The starting design was a 120-residue nanobody directed at a GP-PDE domain-containing protein from Actinomycetes.

Target: MEIESFDWRTLPMVRQAEPSIPLVALWNEATWTPGSVWLAGINPAVVGDPIVGAKIVGADIVSPDYEVVDEAFVNRAHALGLKVIPATVNDAETMRAQIAAGADGIVTDYPTLLRRMLAELAMPLPPAYHRWSNPQ

Starting nanobody: EVQLVESGGGLVQPGGSLRLSCTTSTSISRFNFTGWYRQAPGKQRELVASIFSDGVTLYADSMKGRFTISRDNARNTVFLEMNNLTTEDTAVYYCNAIELTSPYGAYNYWGQGTQVTVSS

In silico complex, binder last:
């Protein structure tokens, strides 16, 4: 039960209307650029880091392309209280790397593979009412 | 309307300390983000330190451990305490604030800047 958006204008509006709904900020190279109409007025030339932009607009989670996520990225997000759920990770080697980097979840087309990887790494499986392998 | 006024800059010797203040003309609680940027001659403006509405702070890597951002909501003031200054810290320091308002989203406010000069 989360709201995900590339259009950051929706995130403050949802927060105001439904304060308890988890918010996911999405971006890519096309949307994270100066002059973008996607960013609720956040200016990448001033803010610099999309994780900072995401926090300003009230996101709880960032879900970027896995290719931009490493340990430093995760550390920056966690320092701001944001969870990191990279997308879309469909192979075991990349899953291991993202887990080792500290990702809080993984968007995948192969949830059975992810559950096996988590079990092999002796990590907790999701509870019965919690989605682990494909948030949104 | 909303005004940000920086103060506390000046000339200081290497290894010295300064405390910058940014006083707002309105309640500082309106801002989702307040931060200090700096611009040295010939360089781009860069983020130094920031504090979010929930009190979380963020520092540029090179300032970590030397600078402290804080705020006093009752005085509508954001502070930057700078320690162990070097000549590389010489710059104009700007206060920035970001307010989220519907329907336009984020609105930026900037101060006029205060000069910090570190020289022996």
């Amino acid at each position: 039960m989360e709201i995900e958006s590339f259009d950051w204008r929706t995130l403050p509006m949802v927060r105001q209307a439904e304060p308890s709904i988890p918010l996911v900020a999405l971006w890519n190279e096309a949307t994270w650029t100066p002059g973008s109409v996607w960013l609720a007025g956040i200016n990448p030339a001033v803010v610099g880091d999309p994780i900072v932009g995401a926090k300003i607009v009230g996101a709880d989670i960032v879900s970027p392309d896995y290719e931009v996520v490493d340990e430093a990225f995760v550390n920056r997000a966690h320092a701001l209280g944001l969870k990191v759920i990279p997308a879309t990770v469909n192979d075991a080697e990349t899953m291991r790397a993202q887990i080792a980097a500290g990702a809080d979840g993984i968007v995948t087309d192969y949830p059975t593979l992810l559950r096996r990887m988590l079990a092999e790494l002796a990590m907790p499986l999701p509870p019965a009412y919690h989605r682990w392998s494909n948030p949104q | 309307e909303v005004q940000l006024v920086e103060s506390g800059g000046g000339l200081v010797q290497p290894g010295g300390s300064l405390r910058l203040s940014c006083t707002t003309s309105t309640s500082i609680s309106r801002f989702n983000f307040t931060g200090w940027y700096r611009q040295a001659p010939g360089k781009q403006r860069e983020l130094v330190a920031s504090i979010f509405s929930d009190g979380v702070t963020l520092y540029a890597d090179s300032m970590k451990g030397r600078f402290t951002i804080s705020r006093d909501n009752a005085r509508n003031t954001v502070f930057l305490e700078m320690n162990n200054l070097t000549t590389e810290d010489t710059a104009v320091y700007y206060c920035n604030a970001i307010e989220l308002t519907s329907p336009y989203g984020a609105y930026n406010y900037w101060g006029q800047g205060t000069q910090v000069t570190v020289s022996s």

Residues are numbered sequentially along each chain, without an antibody numbering scheme. All structures and binding outcomes were computational estimates, and none was measured.

The nanobody sat against a largely helical, hydrophobic surface. In CDR2, F52 lay against target V52, K55, I56 and L80, while D54 formed a salt bridge with K55. Binder V56 touched target K55 and L80, and binder L58 also reached L80. F33 of CDR1 and I98 of CDR3 both met target I56. Further along CDR3, L100 contacted target P12 and V57, and A106 made a backbone-to-backbone hydrogen bond with target A40. Framework residues Y37 and W110 rested on target V46, with Y37 also hydrogen bonding to its backbone.

## Mutant 1: F52Y+L100I

In terms of predicted binding, F52Y+L100I left the nanobody on par with the starting design, which remained the running best. Tyrosine kept the ring and all the contacts of F52. I100 retained target P12 and V57 and added I56, while binder V56 lost target K55. These conservative substitutions apparently preserved the hydrophobic fit without improving it.

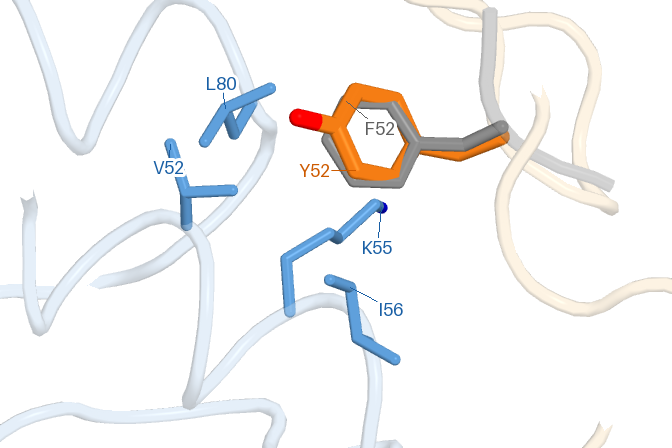
F52Y is shown with target V52, K55, I56 and L80, with the old side chain gray, the new one orange and target residues blue. Only one of the repeated predictions is pictured each time, with dashes for its possible hydrogen bonds; some don't hold up in repeat predictions, and the text doesn't count them.

## Mutant 2: F33G+L58Y

The F33G+L58Y mutant was predicted to bind far less tightly than the running best. It could not be placed reliably on the target. Glycine removed the ring that had covered target I56, and tyrosine added bulk where leucine had met target L80. Either could have disturbed the fit.

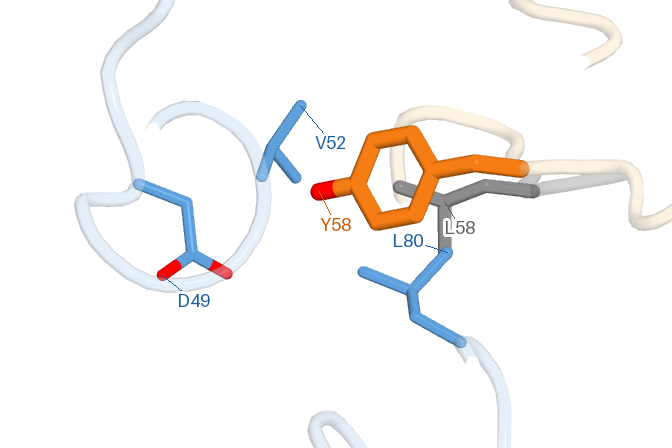
L58Y is shown with target D49, V52 and L80.

## Mutant 3: F33Y+L100W

With F33Y+L100W, the nanobody was expected to hold the target much more weakly, and no dependable complex emerged. F33Y added only a hydroxyl to the ring beside target I56, whereas L100W put a much larger side chain by target P12 and V57. Crowding by tryptophan was a plausible cause, though untested on its own.

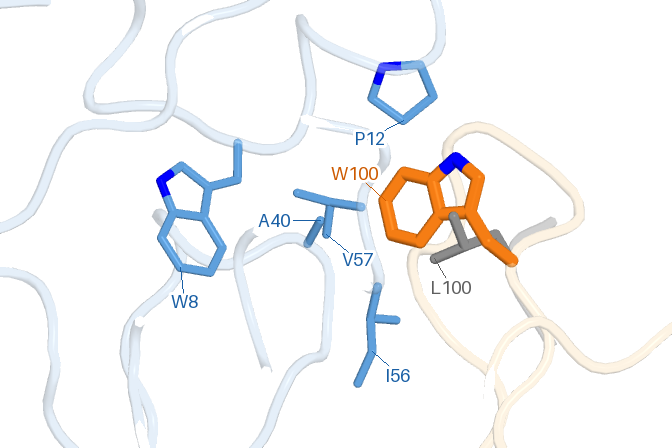
L100W is shown with target W8, P12, A40, I56 and V57.

## Mutant 4: I98T+G105S

I98T+G105S probably impaired predicted binding. The smaller, more polar threonine only grazed target I56, against which isoleucine had packed, while position 105 stayed at the fringe of target A40. Lost hydrophobic contact offered an explanation, although serine might also have restricted the loop.

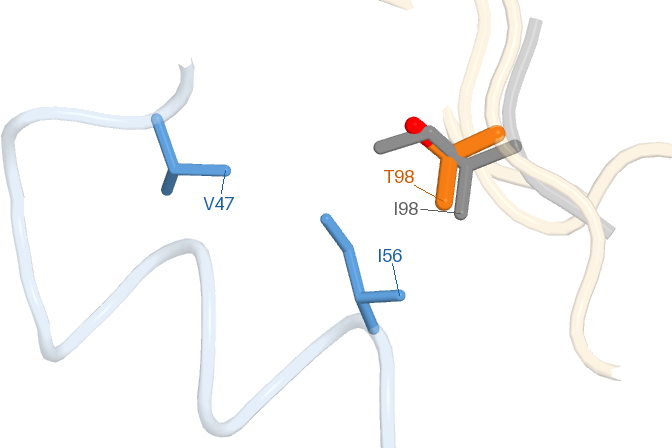
I98T is shown with target V47 and I56.

## Mutant 5: F52L+D54G

F52L+D54G pushed predicted binding sharply downward, leaving the docking uncertain. Leucine replaced the ring that had spanned target V52, K55, I56 and L80, and glycine removed the charge paired with K55. Packing and salt bridge were altered together, so their costs could not be separated.

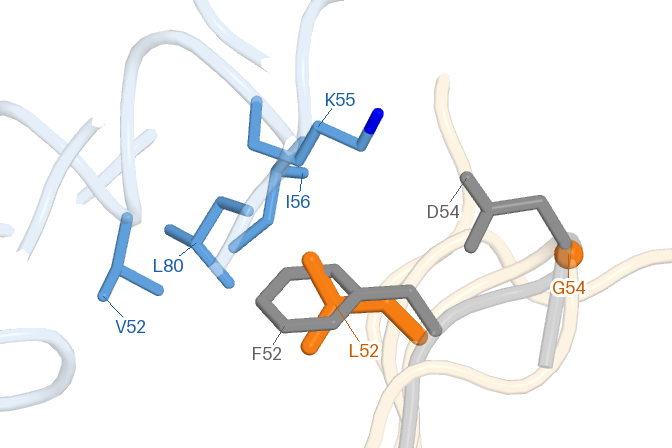
F52L and D54G are shown with target V52, K55, I56 and L80.

## Mutant 6: F52I+A106N

Per the model, F52I+A106N probably lowered affinity greatly. No trustworthy binding position was found. Branched isoleucine may have fitted poorly where the flat ring of F52 had lain, and asparagine may have crowded the close approach of A106 to target A40 and G41.

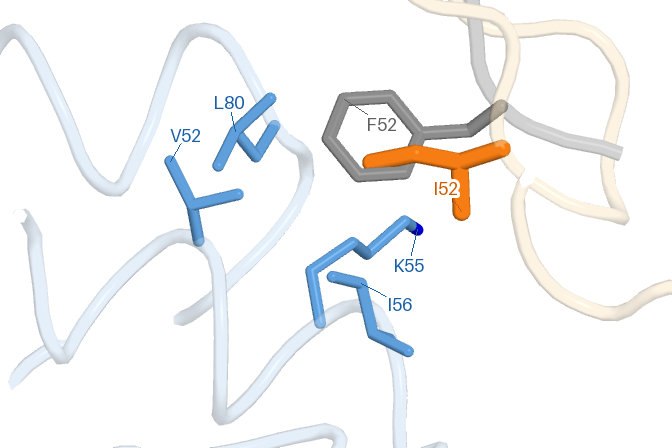
F52I is shown with target V52, K55, I56 and L80.

## Mutant 7: F52Y+A106P

F52Y+A106P made the nanobody far inferior to the running best in predicted binding, again without a settled complex. Because Y52 had been tolerated in mutant 1, suspicion fell on proline. Its constrained backbone lacks an amide hydrogen and could have disrupted the pairing of residue 106 with target A40.

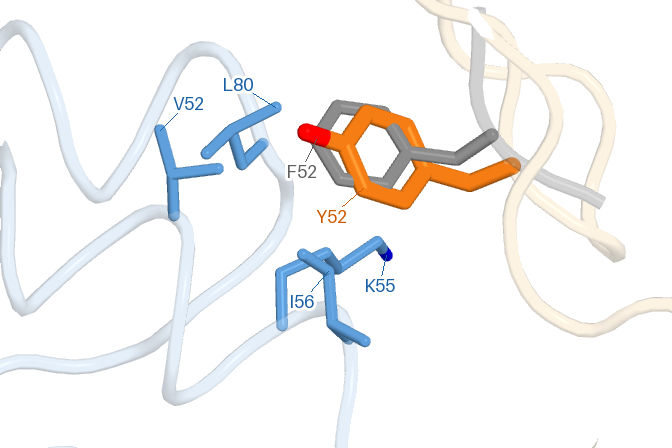
F52Y is shown with target V52, K55, I56 and L80.

## Mutant 8: V56P+Y104W

The modelled V56P+Y104W complex was less tight than that of the running best. P56 kept target L80 but lost K55. W104 reached target R9, P12 and M13, where tyrosine had made no lasting contact, and binder F33, L58 and A106 also gained partners. The added contacts did not explain the decline, though proline may have strained CDR2.

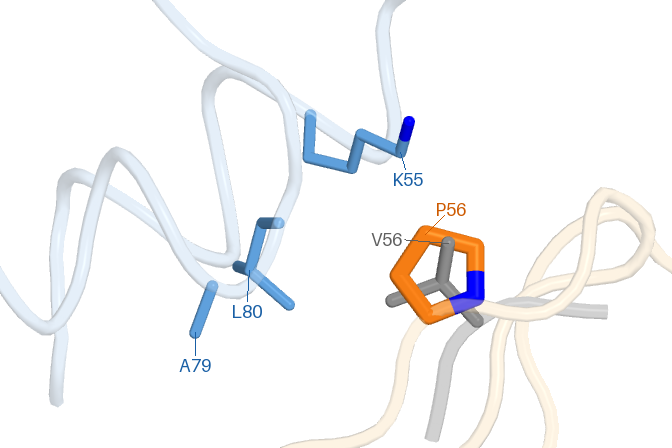
V56P is shown with target K55, A79 and L80.

## Mutant 9: L58R+L100W+Y104V

The L58R+L100W+Y104V mutant was computed to bind much less tightly, and its placement was unreliable. Arginine brought charge to the hydrophobic contact with target L80, while valine shortened a side chain with no stable partner. Tryptophan at 100, by target P12 and V57, again accompanied a large loss, consistent with limited room there.

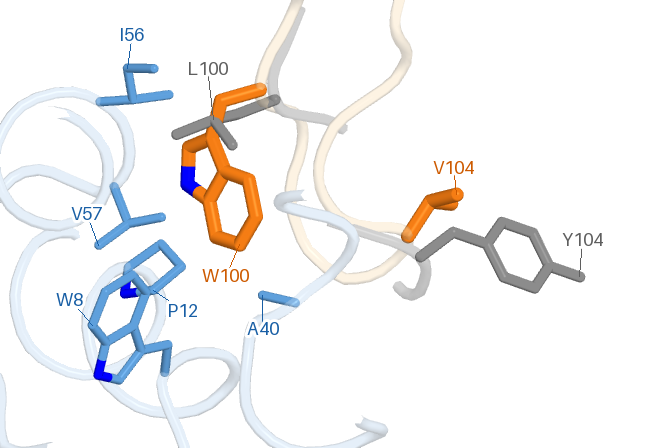
L100W and Y104V are shown with target W8, P12, A40, I56 and V57.

## Mutant 10: N32L+I98M

N32L+I98M was predicted to impair binding severely, and gave no convincing arrangement on the target. N32 had only brushed target I56, whereas I98 had rested against it. Flexible methionine may have matched that surface less well than isoleucine, or leucine may have unsettled CDR1.

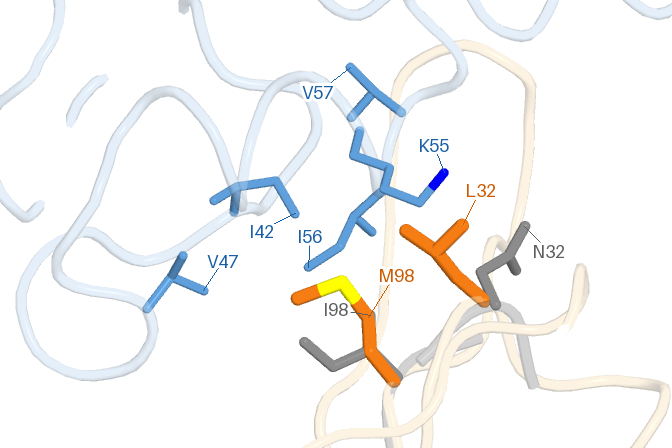
I98M and N32L are shown with target I42, V47, K55, I56 and V57, with the mutant laid onto the earlier design's pose.

## Mutant 11: F33L+V56Q

F33L+V56Q left expected binding essentially where it was, and the starting design was retained. L33 still met target I56, suggesting that an aliphatic side chain could serve there. Q56 kept target L80 but lost K55. Binder F52 lost target I56, perhaps offset by new contacts from binder N32, A106 and N108.

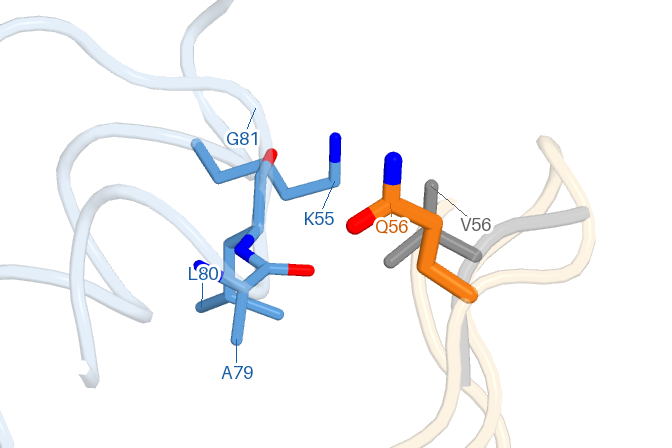
V56Q is shown with target K55, A79, L80 and G81.

## Mutant 12: N32Q+F33Y

According to the model, N32Q+F33Y probably boosted affinity, and this mutant became the running best. Q32, like asparagine, only skimmed target I56. Y33 kept I56 and extended to target V52, while binder Y104 gained target M13. Broader coverage of the hydrophobic helix may have helped, although neither substitution was tested alone.

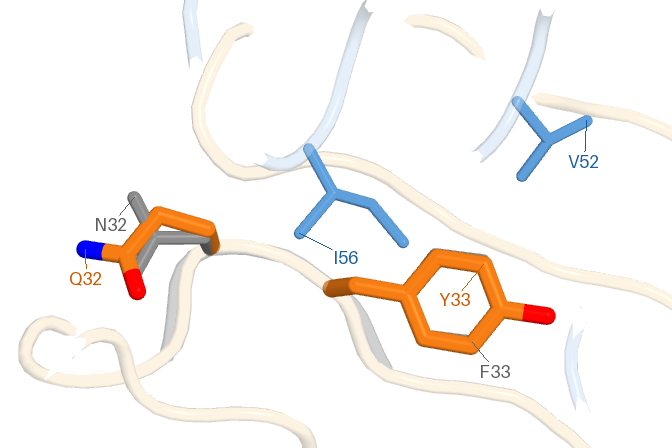
F33Y and N32Q are shown with target V52 and I56.

## Mutant 13: P103N+N108E

P103N+N108E made the nanobody superior to the running best in predicted binding, and both substitutions were carried forward. N103 gave up proline's faint contact with target M13. Position 108 shifted from lightly touching target G41 and V46 to lightly touching N43 and V46. These marginal contacts explained little, though removing proline may have let CDR3 settle differently.

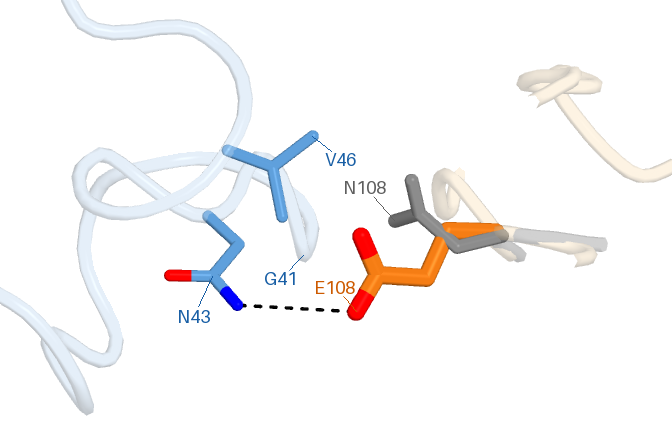
N108E is shown with target G41, N43 and V46.

## Mutant 14: D54G+E108Q

The D54G+E108Q complex was predicted to be far weaker than that of the running best. Glycine abolished the salt bridge with target K55, while neutral Q108 moved into firmer contact with target V46. Binder Y104 also lost its contacts with target P12 and M13 and its hydrogen bond to Q16. Both mutants carrying D54G had fared badly, suggesting that the charge pair mattered, though it was never removed alone.

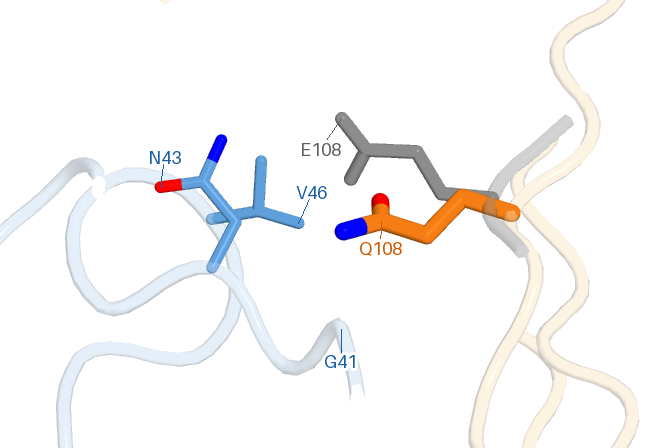
E108Q is shown with target G41, N43 and V46.

## Mutant 15: F52E+L100T+G105L

With F52E+L100T+G105L, modelled binding was much weaker and the orientation on the target was unresolved. Glutamate put a charge into the mostly nonpolar site of F52, and threonine reduced the hydrophobic surface facing target V57. Leucine added bulk near target A40. Burying a charge seemed especially costly, but the three effects were confounded.

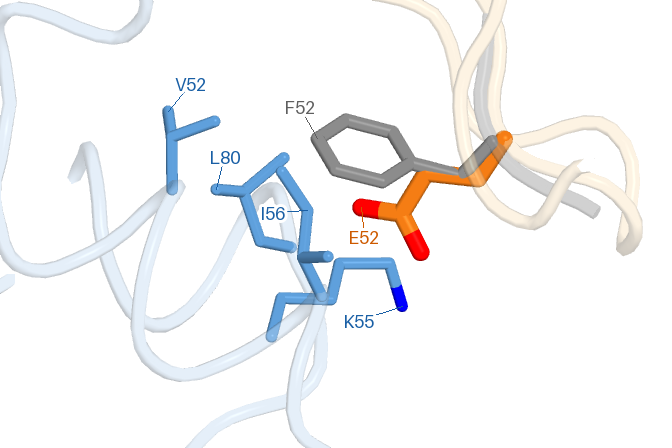
F52E is shown with target V52, K55, I56 and L80, with the mutant laid onto the earlier design's pose.

## Mutant 16: R30S+Y104F

R30S+Y104F probably made no difference to predicted binding, and the running best stood. Neither residue at position 30 engaged the target consistently. F104 lost the hydrogen bond to target Q16 but kept the ring against P12, M13 and Q16, implying that the hydroxyl was dispensable.

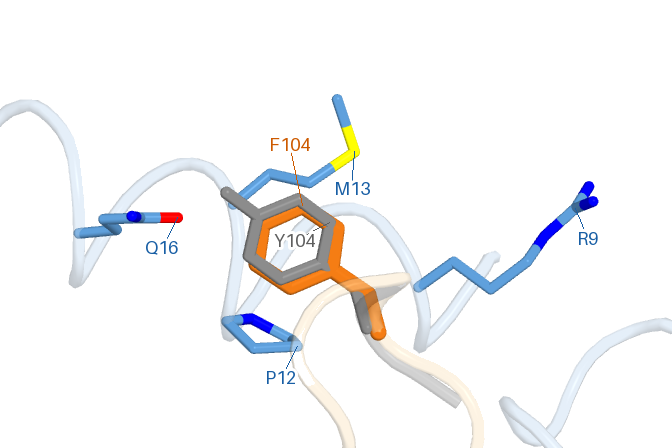
Y104F is shown with target R9, P12, M13 and Q16.

## Mutant 17: V56F+Y104F+G105L

V56F+Y104F+G105L pushed computed binding upward, and all three substitutions were kept. F56 extended valine's contacts with target K55 and L80 to A79 and G81. F104 again lay on target P12, M13 and Q16 without the hydrogen bond. L105 rested on target R9 and A40, where glycine had scarcely reached A40, and binder N103 gained a backbone hydrogen bond with R9. Since Y104F had appeared neutral, the gain likely came from extra packing at 56, 105 or both.

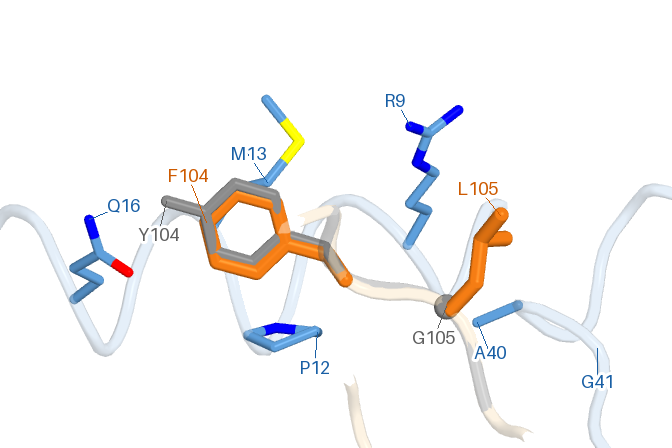
Y104F and G105L are shown with target R9, P12, M13, Q16, A40 and G41.

## The final design and the target's preferences

Mutant 17 was the best overall, carrying N32Q+F33Y+V56F+P103N+Y104F+G105L+N108E. It was predicted to bind far better than the starting design, with a confidently modelled interface.

Final nanobody: EVQLVESGGGLVQPGGSLRLSCTTSTSISRFQYTGWYRQAPGKQRELVASIFSDGFTLYADSMKGRFTISRDNARNTVFLEMNNLTTEDTAVYYCNAIELTSNFLAYEYWGQGTQVTVSS

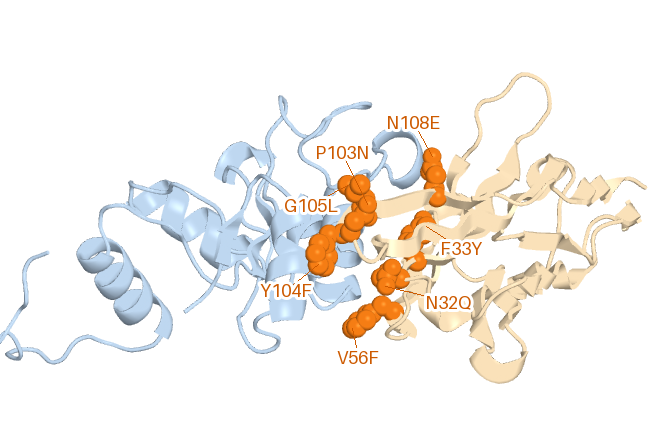
The whole final complex is shown with the target pale blue, the binder pale orange and side chains that differ from the start as orange spheres.

The predictions favored broad hydrophobic coverage of target V52, I56, V57 and L80, supplied by aromatic rings at binder positions 33, 52 and 56, isoleucine at 98 and a leucine-sized residue at 100. Binder F104 and L105 extended the interface across target R9, P12, M13, Q16 and A40. Polar contacts completed it: binder D54 paired with target K55, the backbone of binder A106 with target A40, and binder E108, in the final complex, hydrogen bonded to target N43. Framework Y37 and W110, never varied, covered target V46.

The predictions disfavored mutants with a nonaromatic residue at binder position 52, glycine at 33 or 54, proline at 56, tyrosine or arginine at 58, threonine or methionine at 98, tryptophan or threonine at 100, and asparagine or proline at 106. Each of these was tested alongside other substitutions, so the individual assignments remained inferences.